Student: The target is an HPr domain-containing protein from Bacillaceae, with this sequence: MQKYEIGSSELSIQKQITLPQLMCIAQYAKNFNGTIKLVRNTQEINVKDISSLTAFFLTLGTDAHVKVLVKGENAQGAIEQIETICLTENTELTPSMS

The starting antibody Fv is: VH: QVQLVQSGAEVKKPGASVKVSCKASGYTFTSDYIHWVRQAPGQGLEWMGNIRVNIGNPNYAEKFKNRVTMTRDTSISTAYMELSRLRSDDTAVYYCARSLYYDELGYWGQGTLVTVSS VL: DIVMTQSPLSLPVTPGEPASISCRSSQNLNVDDWFDFFEWYLQKPGQSPQLLIYKVSNRFSGVPDRFSGSGSGTDFTLKISRVEAEDVGVYYCFQSLWHPPTFGQGTKVEIK

Folding the sequences together gives this model.
Amino acid sequence: MQKYEIGSSELSIQKQITLPQLMCIAQYAKNFNGTIKLVRNTQEINVKDISSLTAFFLTLGTDAHVKVLVKGENAQGAIEQIETICLTENTELTPSMS
Amino acid sequence: QVQLVQSGAEVKKPGASVKVSCKASGYTFTSDYIHWVRQAPGQGLEWMGNIRVNIGNPNYAEKFKNRVTMTRDTSISTAYMELSRLRSDDTAVYYCARSLYYDELGYWGQGTLVTVSS
Amino acid sequence: DIVMTQSPLSLPVTPGEPASISCRSSQNLNVDDWFDFFEWYLQKPGQSPQLLIYKVSNRFSGVPDRFSGSGSGTDFTLKISRVEAEDVGVYYCFQSLWHPPTFGQGTKVEIK
């Protein structure tokens, strides 16, 4: 039984997000059945492509807060995946195909 | 039954640190956030920060970020909030709370009174 | 920081009568039509806060039907259809969309 869920998470980003991390986020979002948004301060973006995502994170800097908003199937799973990508050192990243 | 049991009241001098514990039971500790909220005597509620329990990622209100550290020990289902360089206006009851999802503070500890007196 | 402004700050009531509390946010709390990051909490005398209403209008487990929440955007309302003696305490609104999450200043509900 599949149903749409709504969820959110806030991340404290300690280190600058790398290009591999951005690519993993974008790839996961493309395959996700639903909507993923990133919010910081008073700005928000839909995670639609690498350009928008790169612009968002380039201006973020270090030690910043990002709220992840998800609506879709298995929203909690999507939140956990985004958290993992954002907080994992780049040597262990694998683009998500789920 | 979900329960959050906090450590006992503390009296501290200005400049000291305090570490409050919050022991969780009745649910899977690693599935949620633990938030910390304080309340000065006769005042309202003030959010201090939270921690994503499974990965240990904390988020702090800017007001506290240079003085607060939020941690957890998953082996004993316990979250901690440490506030350093205490001053008299840090006198408050400190609560931990478990989120339902992230934002909804569904279950609260009993509170820990921290008194900072000169 | 987002300011949450409650009205009234003090609300004396007679048991059996309705009560209404308003909360205004300095920023819009909706994201699309389905995200609402707004809750109501009650702190009874000598107790920890307890969640009453989440996502604007959903009653938390065990909360009686006499409590209802409504609103959108920047204006939110908590209503108690028939106040009971056990409903006394301080009611707080709370937003968690914009960092940092913030509470309203509280509305003290007490028996006349």

Tutor: All structures and binding changes discussed here are computed predictions, with no measurement to confirm them.

Student: Numbering each chain sequentially, VL His99 in CDR-L3 hydrogen-bonds to target Glu10 and lies against target His65. Should VL p.His99Leu go into affinity maturation?

Tutor: No, it is predicted to undermine binding. The variant cannot be placed reliably on the target, so its contacts are unknown. Leucine may be a poor substitute for a flat ring here.

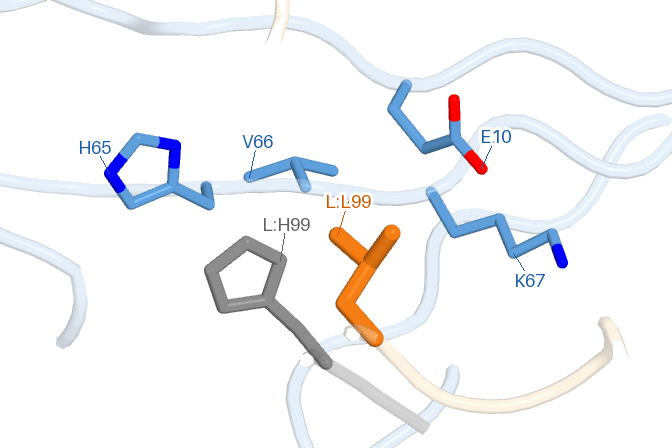
VL p.His99Leu is shown with the old side chain gray, the new one orange, and target residues, including Glu10 and His65, blue. In every panel, a dashed line is a polar contact in that particular model; some don't hold up in repeat predictions, and the text doesn't count them.

Student: VH Tyr33 hydrogen-bonds to target Ser9, Glu10 and Glu83, and VH Asn59 to target Glu10, Ser12 and His65. VH Tyr102 touches target Ser8, and VH Asp103 pairs with target Lys67. Does VH p.Tyr33Arg + p.Asn59Thr + p.Tyr102Phe + p.Asp103Gly sacrifice binding strength?

Tutor: Yes, predicted strength falls, and no dependable pose emerges. Several hydrogen bonds and a salt bridge are at stake together, so no single substitution takes the blame.

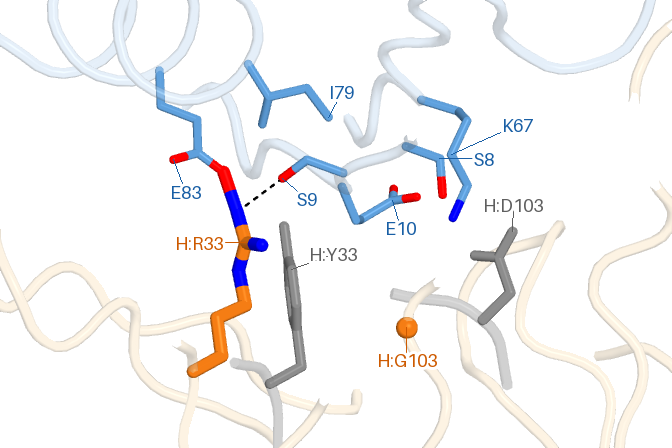
VH p.Tyr33Arg + p.Asp103Gly appears with target Ser9, Glu10, Lys67 and Glu83.

Student: VL Phe35 in CDR-L1 rests on target Ile6, Leu69 and Val70. Which way does binding move with VL p.Phe35His?

Tutor: Upward in the prediction, making this the current lead. The histidine has no stable contact, but VH Tyr102 gains a backbone hydrogen bond with target Ser8, while some other VH hydrogen bonds disappear. A smaller, more polar ring may let the antibody settle differently.

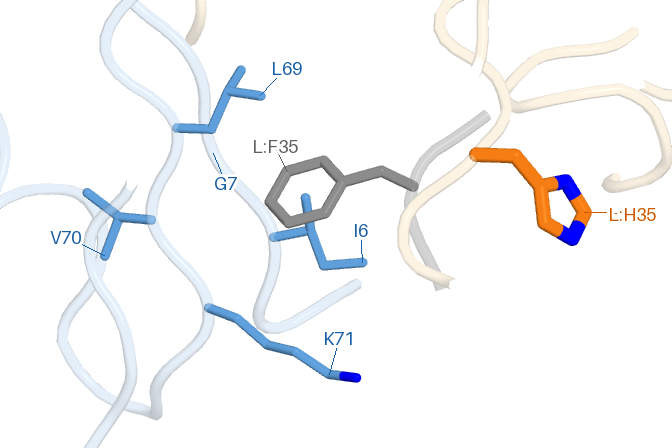
VL p.Phe35His appears with target Ile6, Leu69 and Val70.

Student: VH Tyr102 lies along target Ser8 to Glu10, and VH Asp103 grazes target Ser8. VL Lys55 touches target Ile6, while VL Phe60 has no lasting contact. Does VH p.Tyr102Phe + p.Asp103Asn + VL p.Lys55Arg + p.Phe60Val do anything to binding?

Tutor: Yes, it weakens predicted binding. VH Phe102 shifts to target Ile6 and Gly7, VH Asn103 hydrogen-bonds to target Ser8, and neither VL position holds a contact. Losing the backbone pairing at VH 102 may matter, but this round cannot separate the causes.

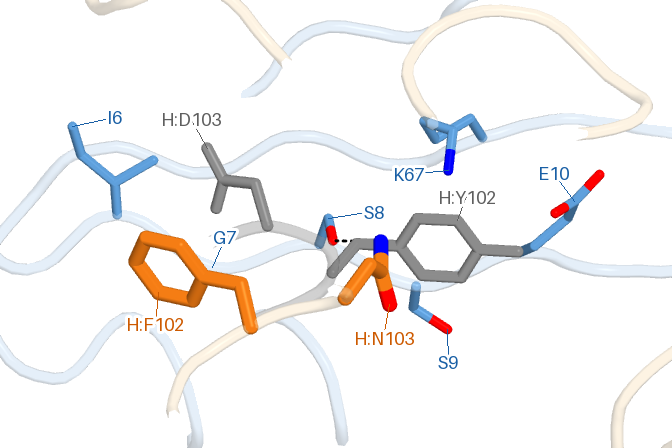
VH p.Tyr102Phe + p.Asp103Asn appears with target Ile6 through Glu10.

Student: VH Tyr33 in CDR-H1 hydrogen-bonds to target Ser9 and Glu83. Compared with the current lead, does VH p.Tyr33Phe improve binding?

Tutor: No, predicted binding is on a par, so tyrosine stays. Phenylalanine gives up those bonds but leans on target Ser9, and hydrogen bonds form elsewhere. The hydroxyl seems dispensable.

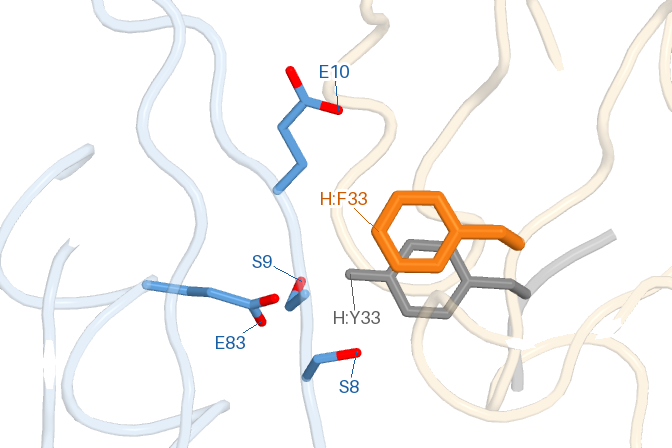
VH p.Tyr33Phe appears with target Ser9 and Glu83.

Student: Framework residue VL Tyr54 has no consistent target contact. Should VL p.Tyr54Arg be carried forward?

Tutor: No, it is expected to undermine binding. Arginine finds no partner on the target either, yet VH contacts rearrange, and VH Tyr33 loses its bond to target Glu83. The framework tyrosine may support the binding loops indirectly.

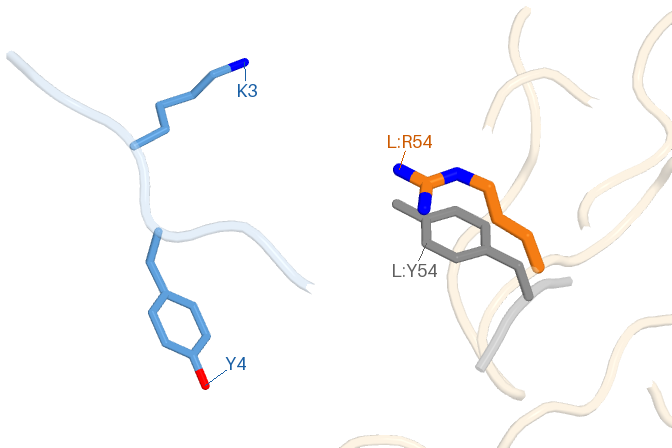
VL p.Tyr54Arg appears with target Lys3 and Tyr4.

Student: VH Ser31 skims target Gln76 and Glu80, and VH Tyr101 sits against target Gly7, Ala75, Gln76 and Ile79. VH Asp103 grazes target Ser8, and VH Glu104 has no firm contact. Does VH p.Ser31Leu + p.Tyr101Val + p.Asp103Tyr + p.Glu104Asp cost binding strength?

Tutor: Yes, modelled strength drops. VH Leu31 meets target Gln76 and Glu80, VH Tyr103 bonds to target Glu10, and VH Asp104 stays unengaged. VH Val101 contacts target Gly7 and Ser8 but no longer reaches the helix, one plausible cost among these changes.

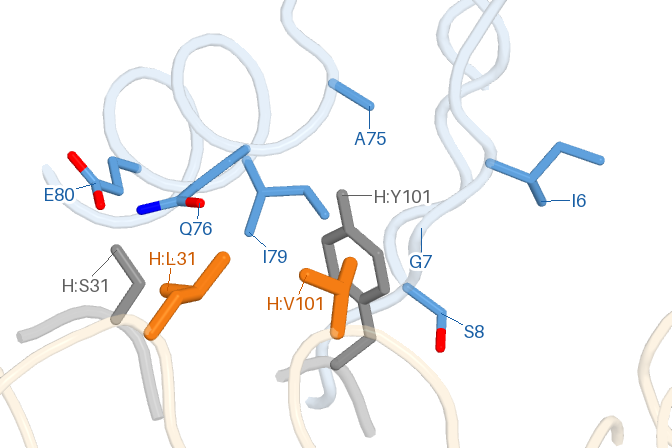
VH p.Ser31Leu + p.Tyr101Val appears with target Gly7, Gln76, Ile79 and Glu80.

Student: VH Tyr33 bonds to target Ser9 and Glu83, and VH Tyr102 follows target Ser8 to Glu10. VL Asp32 pairs with target Lys37 near Glu44, and VL Trp34 covers target Thr35, Lys37 and Leu69 to Lys71. Which direction does binding take with VH p.Tyr33Ser + p.Tyr102Thr + VL p.Asp32Glu + p.Trp34Asp?

Tutor: Steeply downward in the prediction, with no trustworthy pose. Removing three aromatic side chains at once probably strips away too much packing, though their individual shares are unknown.

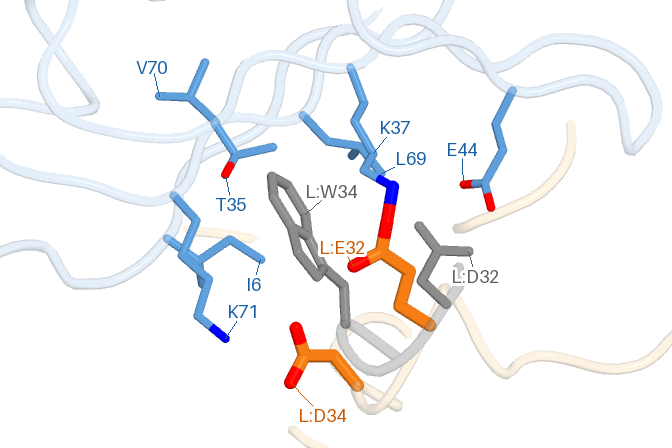
VL p.Asp32Glu + p.Trp34Asp appears with target Lys37, Glu44, Leu69 and Lys71.

Student: VH Asn54 just reaches target Glu80, as VH Asp103 does target Ser8. VL Trp34 covers the target patch around Lys37 and Lys71, and VL His99 bonds to target Glu10 and His65. Does VH p.Asn54Phe + p.Asp103Glu + VL p.Trp34Asp + p.His99Phe affect binding at all?

Tutor: Yes, it strengthens predicted binding, and all four enter the current lead. VL Asp34 forms a salt bridge with target Lys71, VH Phe54 rests on target Glu80, and VL Phe99 lies against target Glu10 and His65. VH Glu103 only brushes target Ile6 to Ser8. Charge pairing and ring packing may both help, but neither is isolated. The same VL aspartate belongs to the previous round's losing set, so a group's outcome says little about each member.

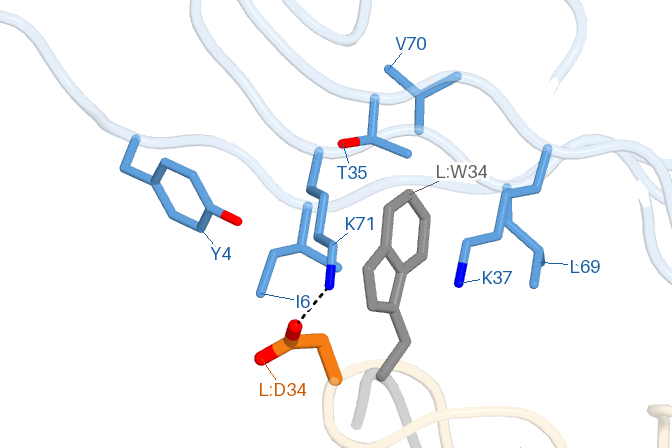
VL p.Trp34Asp appears with target Ile6, Lys37 and Lys71.

Student: VL Ser96 in CDR-L3 bonds through its backbone to target Lys67. Does VL p.Ser96Ala bind better than the current lead?

Tutor: Yes, computed binding improves, and alanine is kept. The backbone bond persists, while VH Ser31 gains hydrogen bonds to target Gln76 and Glu80, and VH Arg52 to target Gln76. Local contacts don't explain the gain; dropping the hydroxyl may subtly reposition the loops.

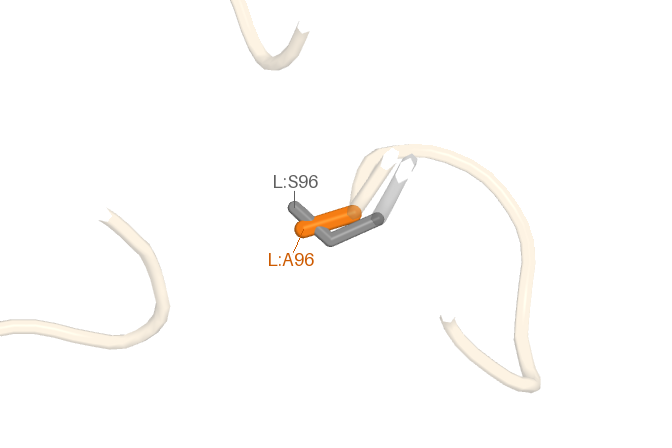
VL p.Ser96Ala appears with no target residue near enough to draw.

Student: VL Phe99 lies against target Glu10 and His65. Does VL p.Phe99Asn belong in affinity maturation?

Tutor: No, it is predicted to impair binding. Asparagine hydrogen-bonds to target Glu10 but loses the packing. Together with the leucine result, this suggests that a ring matters more here than a hydrogen bond or hydrophobicity alone.

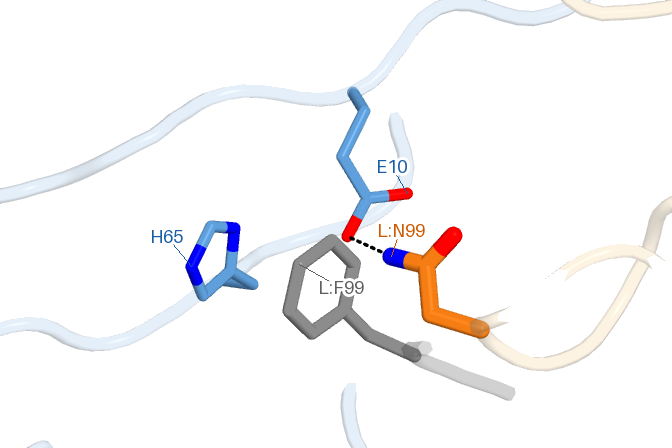
VL p.Phe99Asn appears with target Glu10 and His65.

Student: VH Tyr33 now rests on target Ser9, bonding to it and to the backbone of target Glu10. Does VH p.Tyr33Asn sacrifice strength?

Tutor: Yes, the predicted loss is large. Asparagine holds no contact, and several VH hydrogen bonds to target Gln76 and Glu80 vanish. Since phenylalanine is tolerated in an earlier round, the ring's bulk probably braces this region.

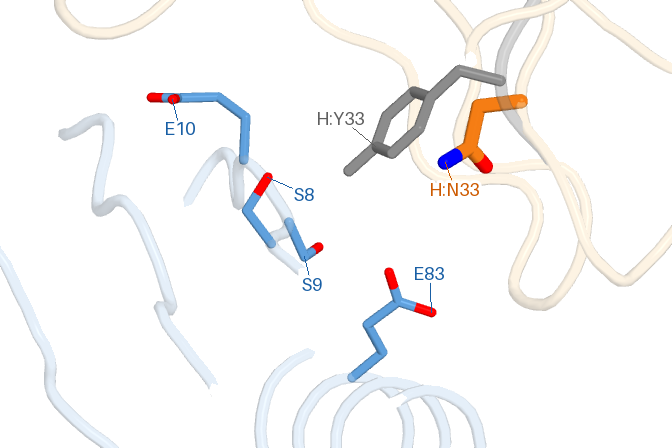
VH p.Tyr33Asn appears with target Ser9, Glu10 and Glu83.

Student: VH Ser31 bonds to target Gln76 and Glu80, VH Arg52 to target Gln76 and Glu83, and VH Glu103 to target Ser8. VL His35 now touches target Ile6 and Leu69 and bonds to the target backbone at Gly7 and Val70. Where does binding go with VH p.Ser31Asn + p.Arg52Ile + p.Glu103Thr + VL p.His35Met?

Tutor: Sharply down in the prediction, leaving no reliable pose. Isoleucine cannot make arginine's salt bridge, nor can methionine reproduce histidine's hydrogen bonds, but any of the four could contribute.

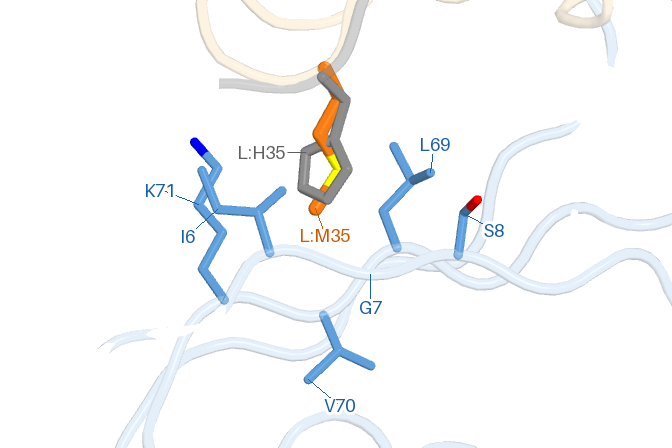
VL p.His35Met appears with target Ile6, Gly7, Leu69 and Val70.

Student: VH Glu103 in CDR-H3 hydrogen-bonds to target Ser8. Does VH p.Glu103His make any difference?

Tutor: Yes, modelled binding weakens. Histidine keeps that bond, but VH Tyr102 loses contact with target Lys67, and VL Trp98 with target Val39. Glutamate's charge or flexibility may fit better; the contacts don't settle it.

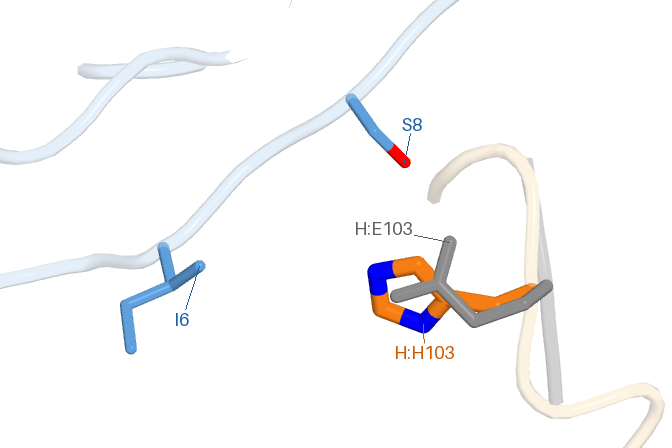
VH p.Glu103His appears with target Ile6 and Ser8.

Student: VL Asp33 in CDR-L1 makes no sustained target contact. Does VL p.Asp33Pro improve on the current lead?

Tutor: No, expected binding is about level, so aspartate remains. Proline is also unengaged, and although VL Asp34 loses its contact with target Ile6, the loop seems to tolerate the stiffer residue.

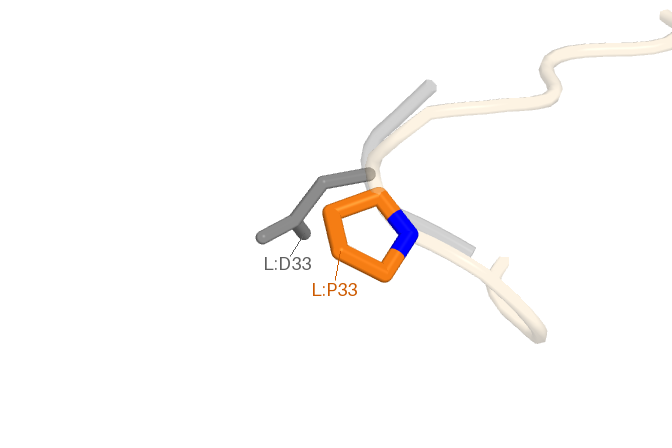
VL p.Asp33Pro appears with no target residue in drawing range.

Student: VH Tyr101 in CDR-H3 bonds to target Glu5 and nestles against target Gly7, Ser8, Gln76 and Ile79. Should VH p.Tyr101Ser go forward?

Tutor: No, it is predicted to undermine binding. Serine only grazes target Gly7 and Ser8, and other VH contacts with the helix fall away. It is probably too short to bridge strand and helix.

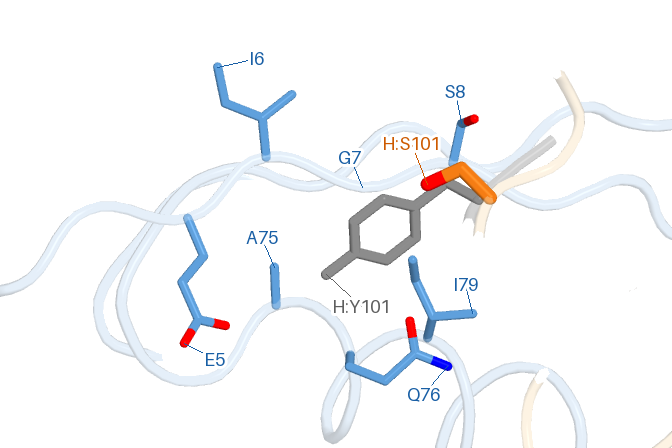
VH p.Tyr101Ser appears with target Glu5, Gly7, Ser8, Gln76 and Ile79.

Student: Which design comes out best overall?

Tutor: The one carrying VH p.Asn54Phe + p.Asp103Glu + VL p.Trp34Asp + p.Phe35His + p.Ser96Ala + p.His99Phe. Its predicted binding is far better than the start's, with moderate confidence in the modelled interface.

Its sequence is: VH: QVQLVQSGAEVKKPGASVKVSCKASGYTFTSDYIHWVRQAPGQGLEWMGNIRVFIGNPNYAEKFKNRVTMTRDTSISTAYMELSRLRSDDTAVYYCARSLYYEELGYWGQGTLVTVSS VL: DIVMTQSPLSLPVTPGEPASISCRSSQNLNVDDDHDFFEWYLQKPGQSPQLLIYKVSNRFSGVPDRFSGSGSGTDFTLKISRVEAEDVGVYYCFQALWFPPTFGQGTKVEIK

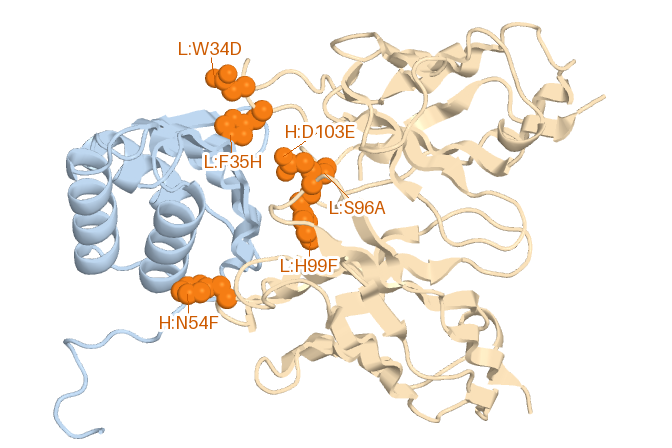
The whole final complex shows the target in pale blue and the binder in pale orange, with side chains that differ from the start as orange spheres.

Student: What does this target want from a binder?

Tutor: The predictions favor rings along the target strand from Glu5 to Ser12: tyrosine or phenylalanine at VH 33, tyrosine reaching the helix from VH 101, and a ring such as phenylalanine at VL 99. VH Tyr102 also lines that strand, though it only ever changes in groups.

Single substitutions favor histidine over phenylalanine at VL 35, alanine over serine at VL 96, and glutamate over histidine at VH 103. Less directly, the models support opposite charges meeting: VH Arg52 with target Glu83, VL Asp32 with target Lys37, and VL Asp34 with target Lys71.

They argue against trading the key rings for small or non-aromatic side chains, even ones that offer a hydrogen bond, and against assuming that a residue without target contacts, such as VL Tyr54, is free to change.